Designing a minibinder against an Arthrobacter MarR family regulator

The surface in question is a mostly helical patch, edged by loops and short strands, on a DNA-binding transcriptional regulator of the MarR family from Arthrobacter. It mixes nonpolar side chains with charged and polar ones.

Target sequence: MASSADYVPFVLLLRQLQLTSGNLRAGIAKELGVSMAELNALSHAADQEGLTPKKLSELMDLTTGSMTTMIDRLERSGLLVRQPHPTDRRSIRLALTPGGRQAMRWVNRLYLDAVIAAFNATPDSDLAAQTEFIEALSASLDASTPKGSAG

Starting binder sequence: MKEIETYAKAIKLNIKIYLLMKKTAEKKGKELTEEEKKEFKKDLKEIIELYKKAKKKEKKKEKKKK

Here is the predicted structure of the unmutated complex.
């Protein structure tokens, strides 16, 4: 089994990947005329049915005021809309507009193309094995996340 | 901001993104799938309908003020 020091180059590559992904998202945000935070909010709306403003603020670690301002900007841009919640009429849900749906299809296409190209460039890679590893790493990072100083 | 302006921006953005998707596919020697084309047409039609409703609503509002 490898020592802890043997994993350090891999950890550094994870940080580099995070920066590279950020560059891609920044380019997408620029083309769409939105902030990075706004693009992230659109991504959450694409991934979750019945997304509420409260859940979005929890996912993004935003204050209610900041989240409200961001949602207002996205509505004015024609990318997101507030609607009555489908199962609780007293609640508001966030939904992608047709423009928002098309934006997220483009984002997904760009990510898909990049992943396919990476596998083509590394023909010995196994998609199932890589998927399993990413799942395990994500779970481990989540488990390692501090809950906050109040505890 | 007025609904008319919002939907006009959405129409322009929808078309821009579609062209970006076509360009991306073209660079890889491919075309958009029939599903992608179908979804674009469906979404664009929906935005145009919303735009028309907003314009009709604004005309009624202006007549009431007079």
């Amino acid at each position: 089994m490898a020592s802890s020091a043997d994993y350090v180059p891999f950890v550094l590559l994870l940080r580099q990947l995070q920066l590279t992904s950020g560059n891609l998202r920044a380019g997408i945000a620029k083309e769409l005329g939105v902030s990075m935070a706004e693009l992230n909010a659109l991504s959450h709306a694409a991934d979750q049915e019945g997304l509420t403003p409260k859940k979005l603020s929890e996912l993004m670690d935003l204050t209610t005021g900041s989240m409200t301002t961001m949602i207002d900007r996205l509505e004015r841009s024609g990318l997101l809309v507030r609607q009555p919640h489908p199962t609780d009429r007293r609640s508001i849900r966030l939904a992608l507009t047709p423009g928002g749906r098309q934006a997220m299809r483009w984002v997904n296409r760009l990510y898909l193309d990049a992943v396919i190209a990476a596998f083509n460039a590394t023909p010995d890679s196994d998609l199932a094995a890589q998927t399993e590893f990413i799942e395990a790493l994500s779970a481990s990072l989540d488990a390692s996340t501090p809950k906050g100083s109040a505890g | 901001m007025k609904e008319i302006e919002t939907y006009a921006k959405a129409i322009k953005l929808n078309i821009k993104i579609y062209l970006l998707m076509k360009k991306t596919a073209e660079k890889k020697g491919k075309e958009l799938t029939e599903e992608e084309k179908k979804e674009f047409k469906k979404d664009l039609k929906e935005i145009i309908e919303l735009y028309k409703k907003a314009k009709k609503k604004e005309k009624k509002k202006e007549k009431k003020k007079k």

None of these binders has been made or assayed, so every structure and outcome here is a prediction. The 66-residue starting binder has no reliably placed position on the target. Each variant is built on the best design so far and compared with it. Swaps always name binder residues.

Q: What is the expected binding outcome of L13K, Y18Q, E46D and I47K?

A: Probably diminished binding. The swaps replace nonpolar or aromatic side chains with polar ones in both binder helices and shorten an acid in the second. Neither version docks convincingly, so contacts cannot explain the decline. The starting binder stays.

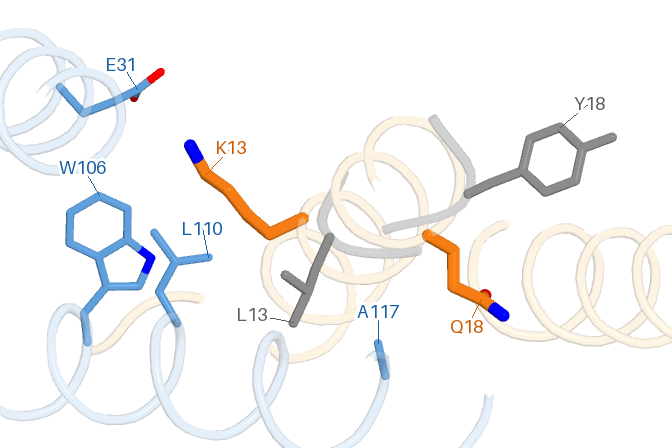
L13K and Y18Q near target E31, W106, L110 and A117, with the old binder laid onto the new pose, old side chains gray, new ones orange and target residues blue. Throughout, dashed lines are the polar contacts of just the one model drawn; the description keeps to bonds found in a majority of the models.

Q: Would leaving L13F with I47Y off the panel mean missing a better predicted binder?

A: No, predicted binding declines. Each helix trades an aliphatic side chain for a larger aromatic ring, but the binder still finds no dependable position. The pair is dropped.

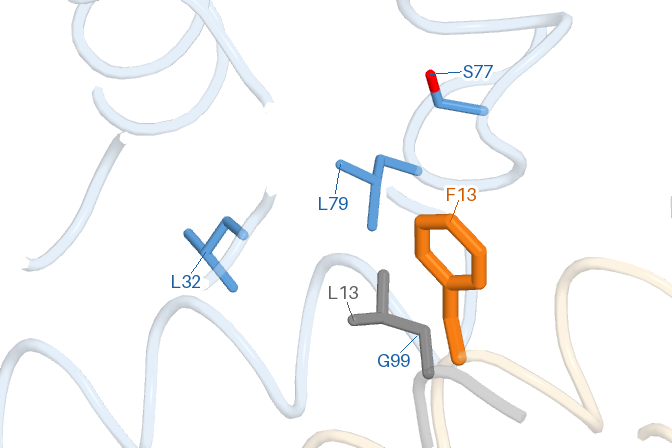
L13F with target L32, S77, L79 and G99.

Q: Can I order F40R with E46Q without expecting to lose binding?

A: No, binding is predicted to drop. Both swaps make the second helix more positive, and one removes an aromatic ring. Placement remains too uncertain to show why this hurts, and neither is kept.

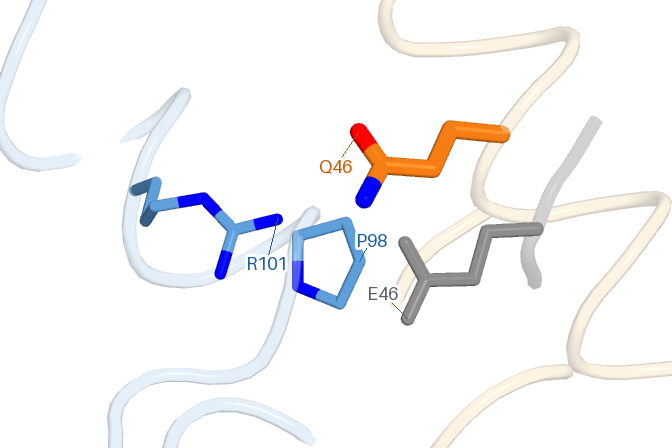
E46Q with target P98 and R101.

Q: Which direction does predicted binding move with I17L and Y18S?

A: Downward. In the first helix, one swap reshapes a nonpolar side chain and the other cuts a ring down to a small hydroxyl group. There is again no trustworthy interface to interpret, and the starting binder remains the best design so far.

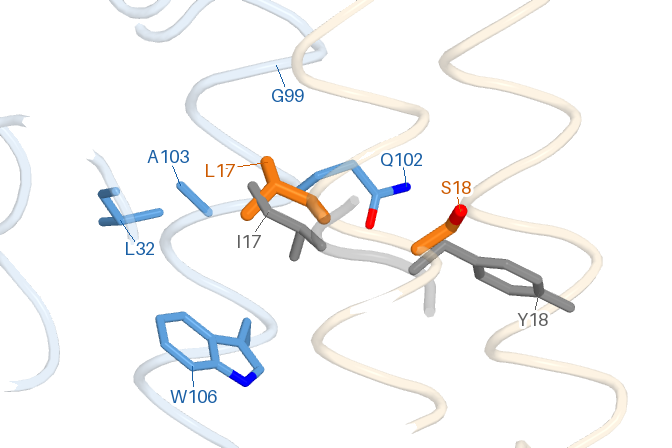
I17L and Y18S with target L32, G99, Q102, A103 and W106.

Q: Would L20W with F40L be a gain or a loss for modelled binding?

A: A loss. The first helix gains bulk and the second sheds some, but the complex stays ill defined, leaving the cause open. Both swaps are set aside.

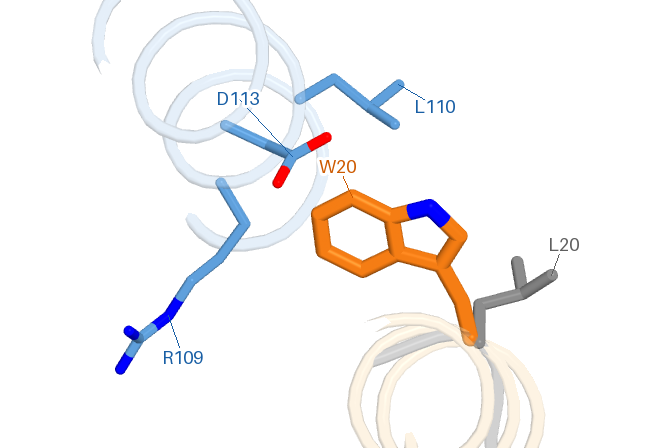
L20W with target R109, L110 and D113, the old binder laid onto the new pose.

Q: Is the K9N and A10S variant predicted to be a weaker or stronger partner?

A: Much stronger, it appears. The binder now settles into a definite position. In its first helix, N9 hydrogen bonds to the backbone of target R76. S10 lies against target G78 and hydrogen bonds to T97 and to the backbones of G78 and G99.

Glycines leave the backbone accessible, so short polar side chains plausibly suit this spot. Removing a lysine near the target's arginine may also help. The swaps share the credit, and both carry forward.

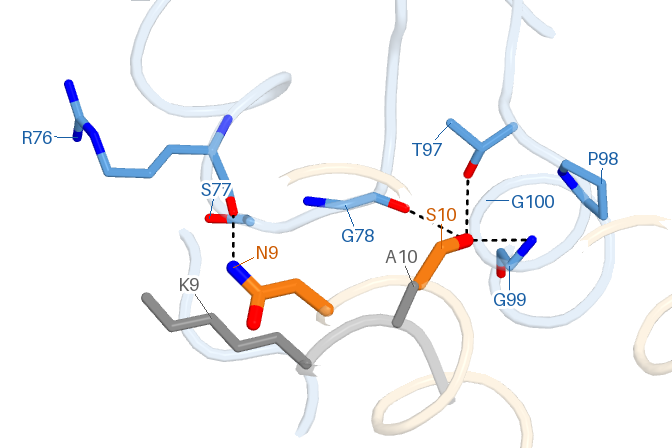
A10S and K9N with target R76, S77, G78, T97, P98, G99 and G100.

Q: What is the expected binding outcome of Y7R with N9D?

A: Probably much diminished binding. The binder loses its defined position. Y7 only grazes target V81 and T97, whereas N9 supplies the hydrogen bond to the R76 backbone. Aspartate lacks asparagine's donor group, which could matter, but the new arginine may also be responsible. Y7 and N9 stay.

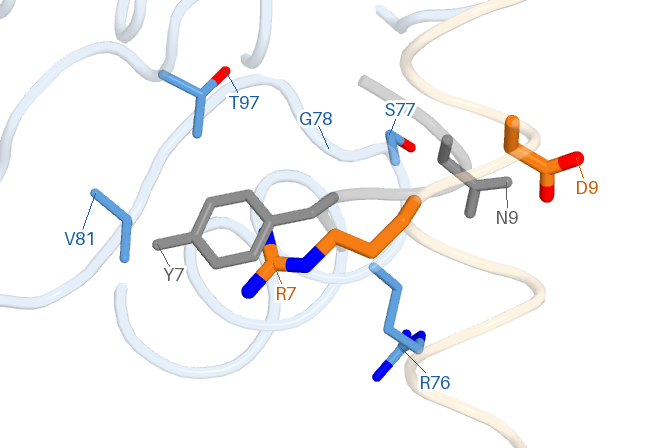
N9D and Y7R with target R76, S77, G78, V81 and T97.

Q: Would skipping N14V with K30R mean missing a better predicted binder?

A: Yes, keep it; it is predicted to bind far better. In the first helix, N14 only skims target P98, G99 and Q102, while V14 nestles against P98 and Q102, as suits a nonpolar group beside a proline ring. In the binder's loop, K30 has no lasting contact, but R30 forms a salt bridge with target D113 and rests against R109 despite their like charges.

Binder K28 gives up its own bridge to D113, L13 gains contact with target G78 and G99, and T24 gains a hydrogen bond to W106. Either swap could drive the improvement, and both join the best design so far.

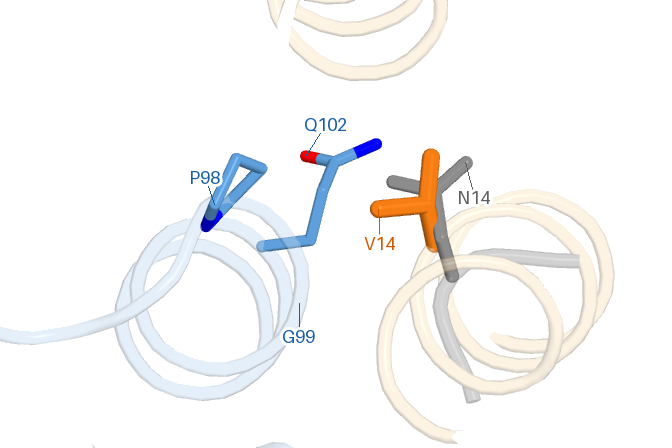
N14V with target P98, G99 and Q102.

Q: Can I order T6H with T24I and expect binding to hold up?

A: No, predicted binding drops sharply. H6 keeps threonine's contact and backbone hydrogen bond with target E75, and adds contact with G78. Farther along the first helix, T24 hydrogen bonds to target W106 and leans on L110, but I24 has no hydroxyl and only brushes W106, L110 and D113. That lost bond is a plausible cause, though binder L13 and L50 also lose contact with target G99 and P98, respectively. Neither swap is kept.

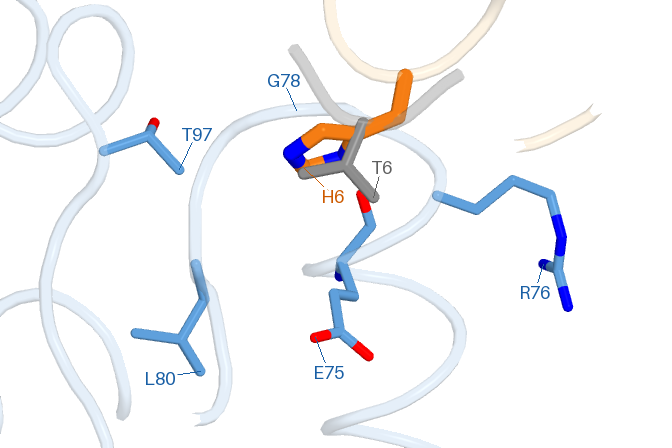
T6H with target E75, R76, G78, L80 and T97.

Q: Which way does modelled binding move with M21Q and K28N?

A: Nowhere; it stays about flat. Q21 lies against target W106 as methionine does, and N28 keeps lysine's contact with D113 while adding a hydrogen bond. Binder L13 loses target G99. These two first-helix positions seem to tolerate neutral polar replacements, but without a gain the best design so far is unchanged.

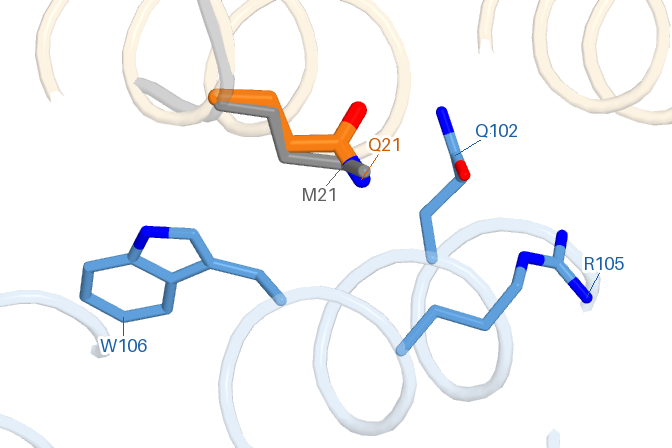
M21Q with target Q102, R105 and W106.

Q: Would E5A with I17R be a predicted gain or loss for binding?

A: A large loss. E5 has only a glancing contact with target R76, and A5 has no steady one. I17, in the middle of the first helix, fits against target Q102, A103 and W106. R17 keeps the first two and reaches L32 but loses W106, while binder K16 loses its hydrogen bond to the target's E31 backbone. A charge in this largely nonpolar setting is the likelier problem, though it is not tested alone. Both swaps are discarded.

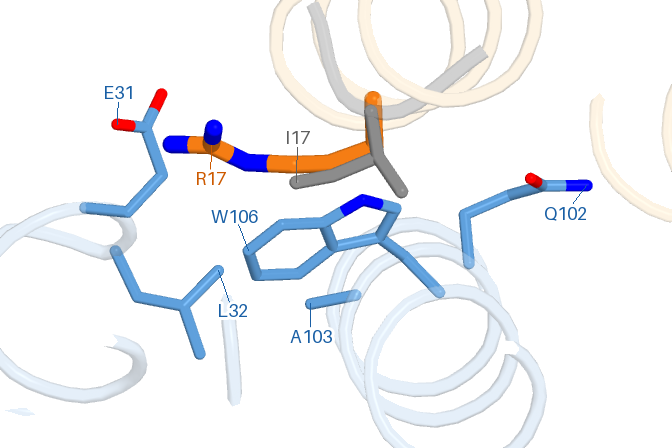
I17R with target E31, L32, Q102, A103 and W106.

Q: Is the T6I, E39F, D43N and I47A variant a weaker or stronger partner in the models?

A: Stronger, it appears. I6 gives up threonine's hydrogen bond to the target's E75 backbone but lies against both E75 and V81. In the second helix, F39 trades a salt bridge with target R105 for contact along R101, Q102 and R105. N43 replaces aspartate's bridges to R101 and R105 with hydrogen bonds to Q102 and the P98 backbone. A47 still touches P98.

Elsewhere, binder I17 gains target L32, S10 lets go of G78, and K16 loses its bond to E31. Close fit and neutral hydrogen bonds seem to repay the lost salt bridges, though no single swap can claim the gain. All four carry forward.

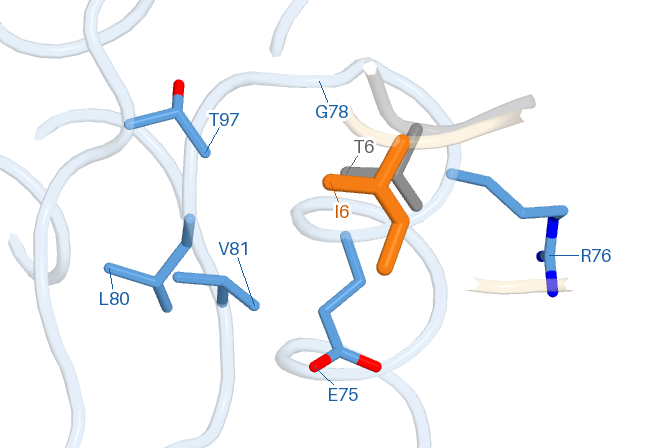
T6I with target E75, R76, G78, L80, V81 and T97.

Q: What binding outcome is expected for S10P with M21L?

A: Probably much diminished binding. L21 keeps methionine's contact with target W106 and adds R109. P10, however, loses serine's hydrogen bond to the G99 backbone and makes no steady contact. Nearby, binder I6 loses target E75 and V81, and N9 loses R76. Proline may distort this end of the helix, and new contacts from binder T24, N43 and E46 apparently do not compensate. The pair is dropped.

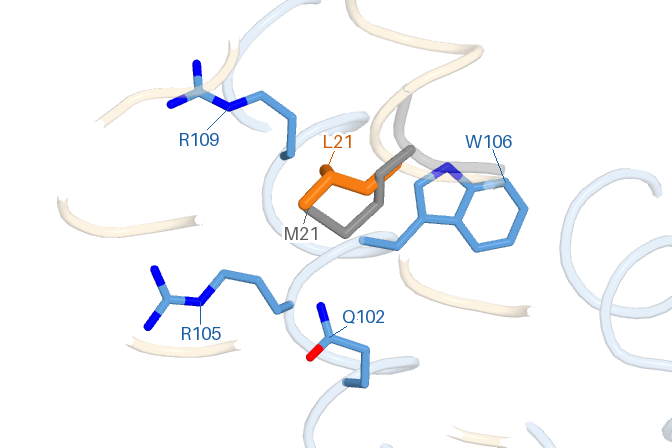
M21L with target Q102, R105, W106 and R109.

Q: Would omitting I6S, E35Y, E36A and A47W mean missing a better predicted binder?

A: No, drop it; predicted binding falls steeply. The variant no longer docks reliably. It removes the isoleucine that covers target E75 and V81, deletes E36's salt bridge with R109, and puts a large ring where A47 meets P98. Any of these could hurt. E35 has only a faint contact with target R105, but its swap cannot be cleared either.

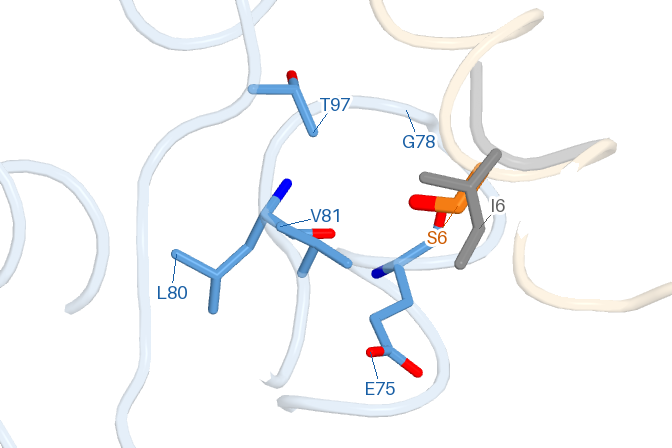
I6S with target E75, G78, L80, V81 and T97, the variant laid onto the earlier design's pose.

Q: Can I order S10N with E35K without a predicted loss of binding?

A: No, binding is expected to drop. N10 keeps the hydrogen bond to the target's G99 backbone, adds one to T97 and touches P98. K35, like glutamate, hardly reaches target R105. Although binder E46 gains P98, I6 loses V81, L13 loses G99 and V14 loses Q102. The larger asparagine may nudge the first helix out of its fit, or the charge reversal may be costly near the target's arginines. S10 and E35 stay.

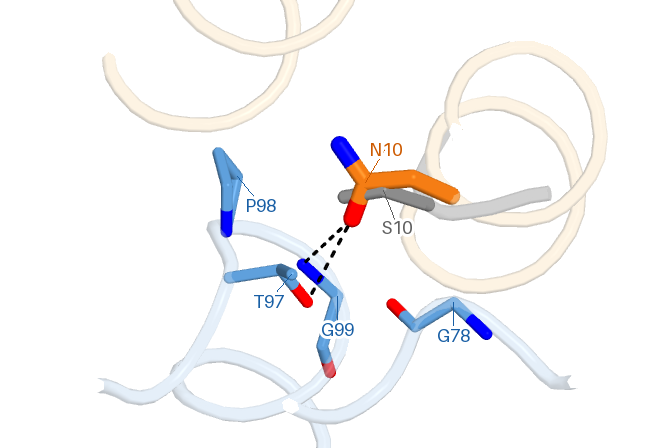
S10N with target G78, T97, P98 and G99.

Q: Which direction does computed binding move with T24N and A47Y?

A: Downward. N24 loses the hydrogen bond to target W106 and only skims L110, so polarity alone does not seem to replace threonine. Y47 touches P98 as alanine does. Binder Y7 gains target P98 and S10 regains G78, but L13 and V14 lose G99 and Q102, respectively. Either swap could cause this shift, and neither is kept.

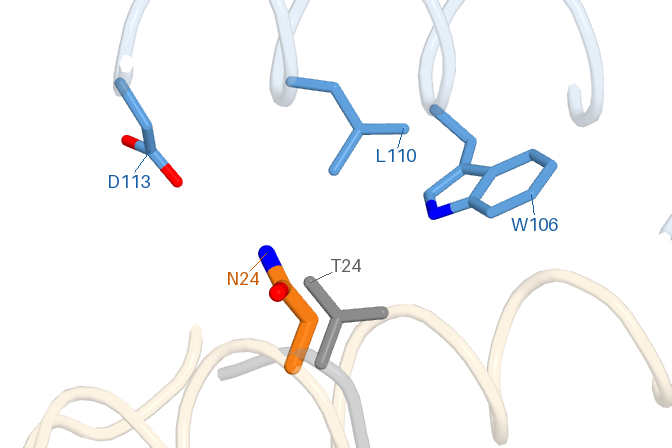
T24N with target W106, L110 and D113.

Q: Would I6Q, L13S, K16H and R30N be a gain or a loss for predicted binding?

A: A loss. Q6 hydrogen bonds to the backbones of target E75 and L80 but gives up V81. L13 covers target G78, L79 and G99, whereas the small S13 scarcely reaches the surface. H16, like lysine, only grazes target E31. N30 loses arginine's contacts with R109 and D113. Binder K28 takes over the salt bridge and S10 regains G78, but T24 loses its bond to W106. The new polar contacts seem not to repay these losses, and the best design so far stands.

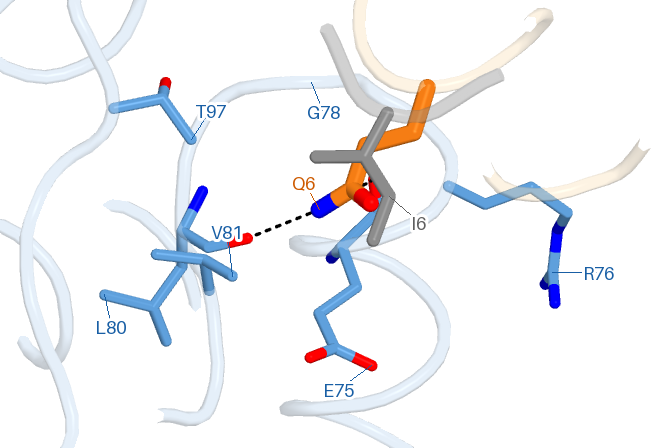
I6Q with target E75, R76, G78, L80, V81 and T97.

Q: Is the V14N, Y18N, M21Y and F39E variant predicted to be a weaker or stronger partner?

A: Much weaker, it appears. Its position on the target becomes uncertain. V14N and F39E undo earlier swaps, removing nonpolar groups from target P98 and Q102 and from R101, Q102 and R105. M21Y adds bulk against W106, and Y18N removes a ring that only brushes Q102. Lost nonpolar cover around Q102 is a reasonable guess at the cause, but the effects cannot be separated. None is kept.

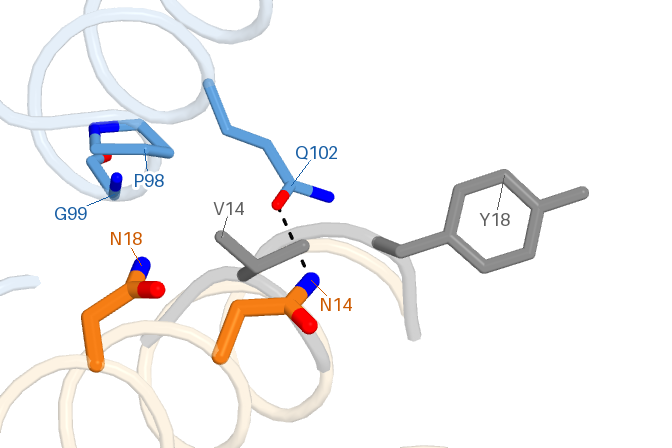
V14N and Y18N with target P98, G99 and Q102.

The best design overall carries T6I, K9N, A10S, N14V, K30R, E39F, D43N and I47A. It is predicted to bind far better than the start, with a confidently modelled interface.

Final binder sequence: MKEIEIYANSIKLVIKIYLLMKKTAEKKGRELTEEEKKFFKKNLKEAIELYKKAKKKEKKKEKKKK

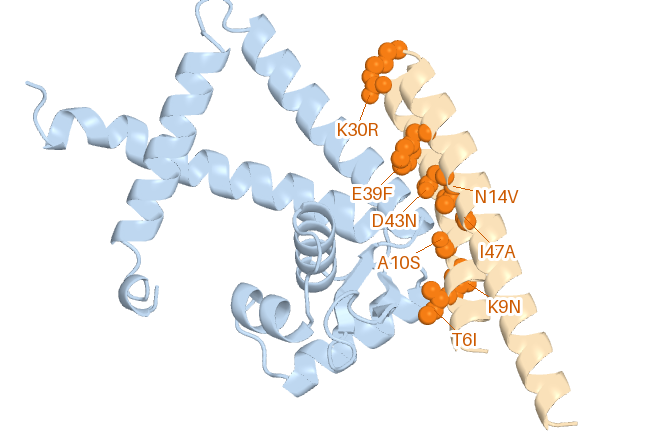
The whole final complex, with the target pale blue, the binder pale orange and side chains that differ from the start as orange spheres.

The predictions favor short polar side chains at binder positions 9 and 10, where asparagine and serine bond to the backbones of target R76 and G99. Around them they favor a nonpolar helix face: I6 against target E75 and V81, L13 over G78, L79 and G99, V14 against P98 and Q102, and I17 among L32, Q102, A103 and W106. Binder L20 and M21 also cover W106, while T24 hydrogen bonds to it.

On the second helix, the favored design lays F39 along target R101, Q102 and R105, bonds neutral N43 to P98 and Q102, and sets A47 and L50 against P98. Its salt bridges join binder R30 to target D113, E36 to R109 and E46 to R101.

Because the swaps come in groups, the cautions are inferences. The predictions weigh against aspartate at binder position 9, proline or asparagine at 10, polar replacements at 13 and 14, arginine at 17, giving up threonine at 24, and large rings at 47. A snug fit seems to matter more here than simply adding hydrogen bonds or salt bridges.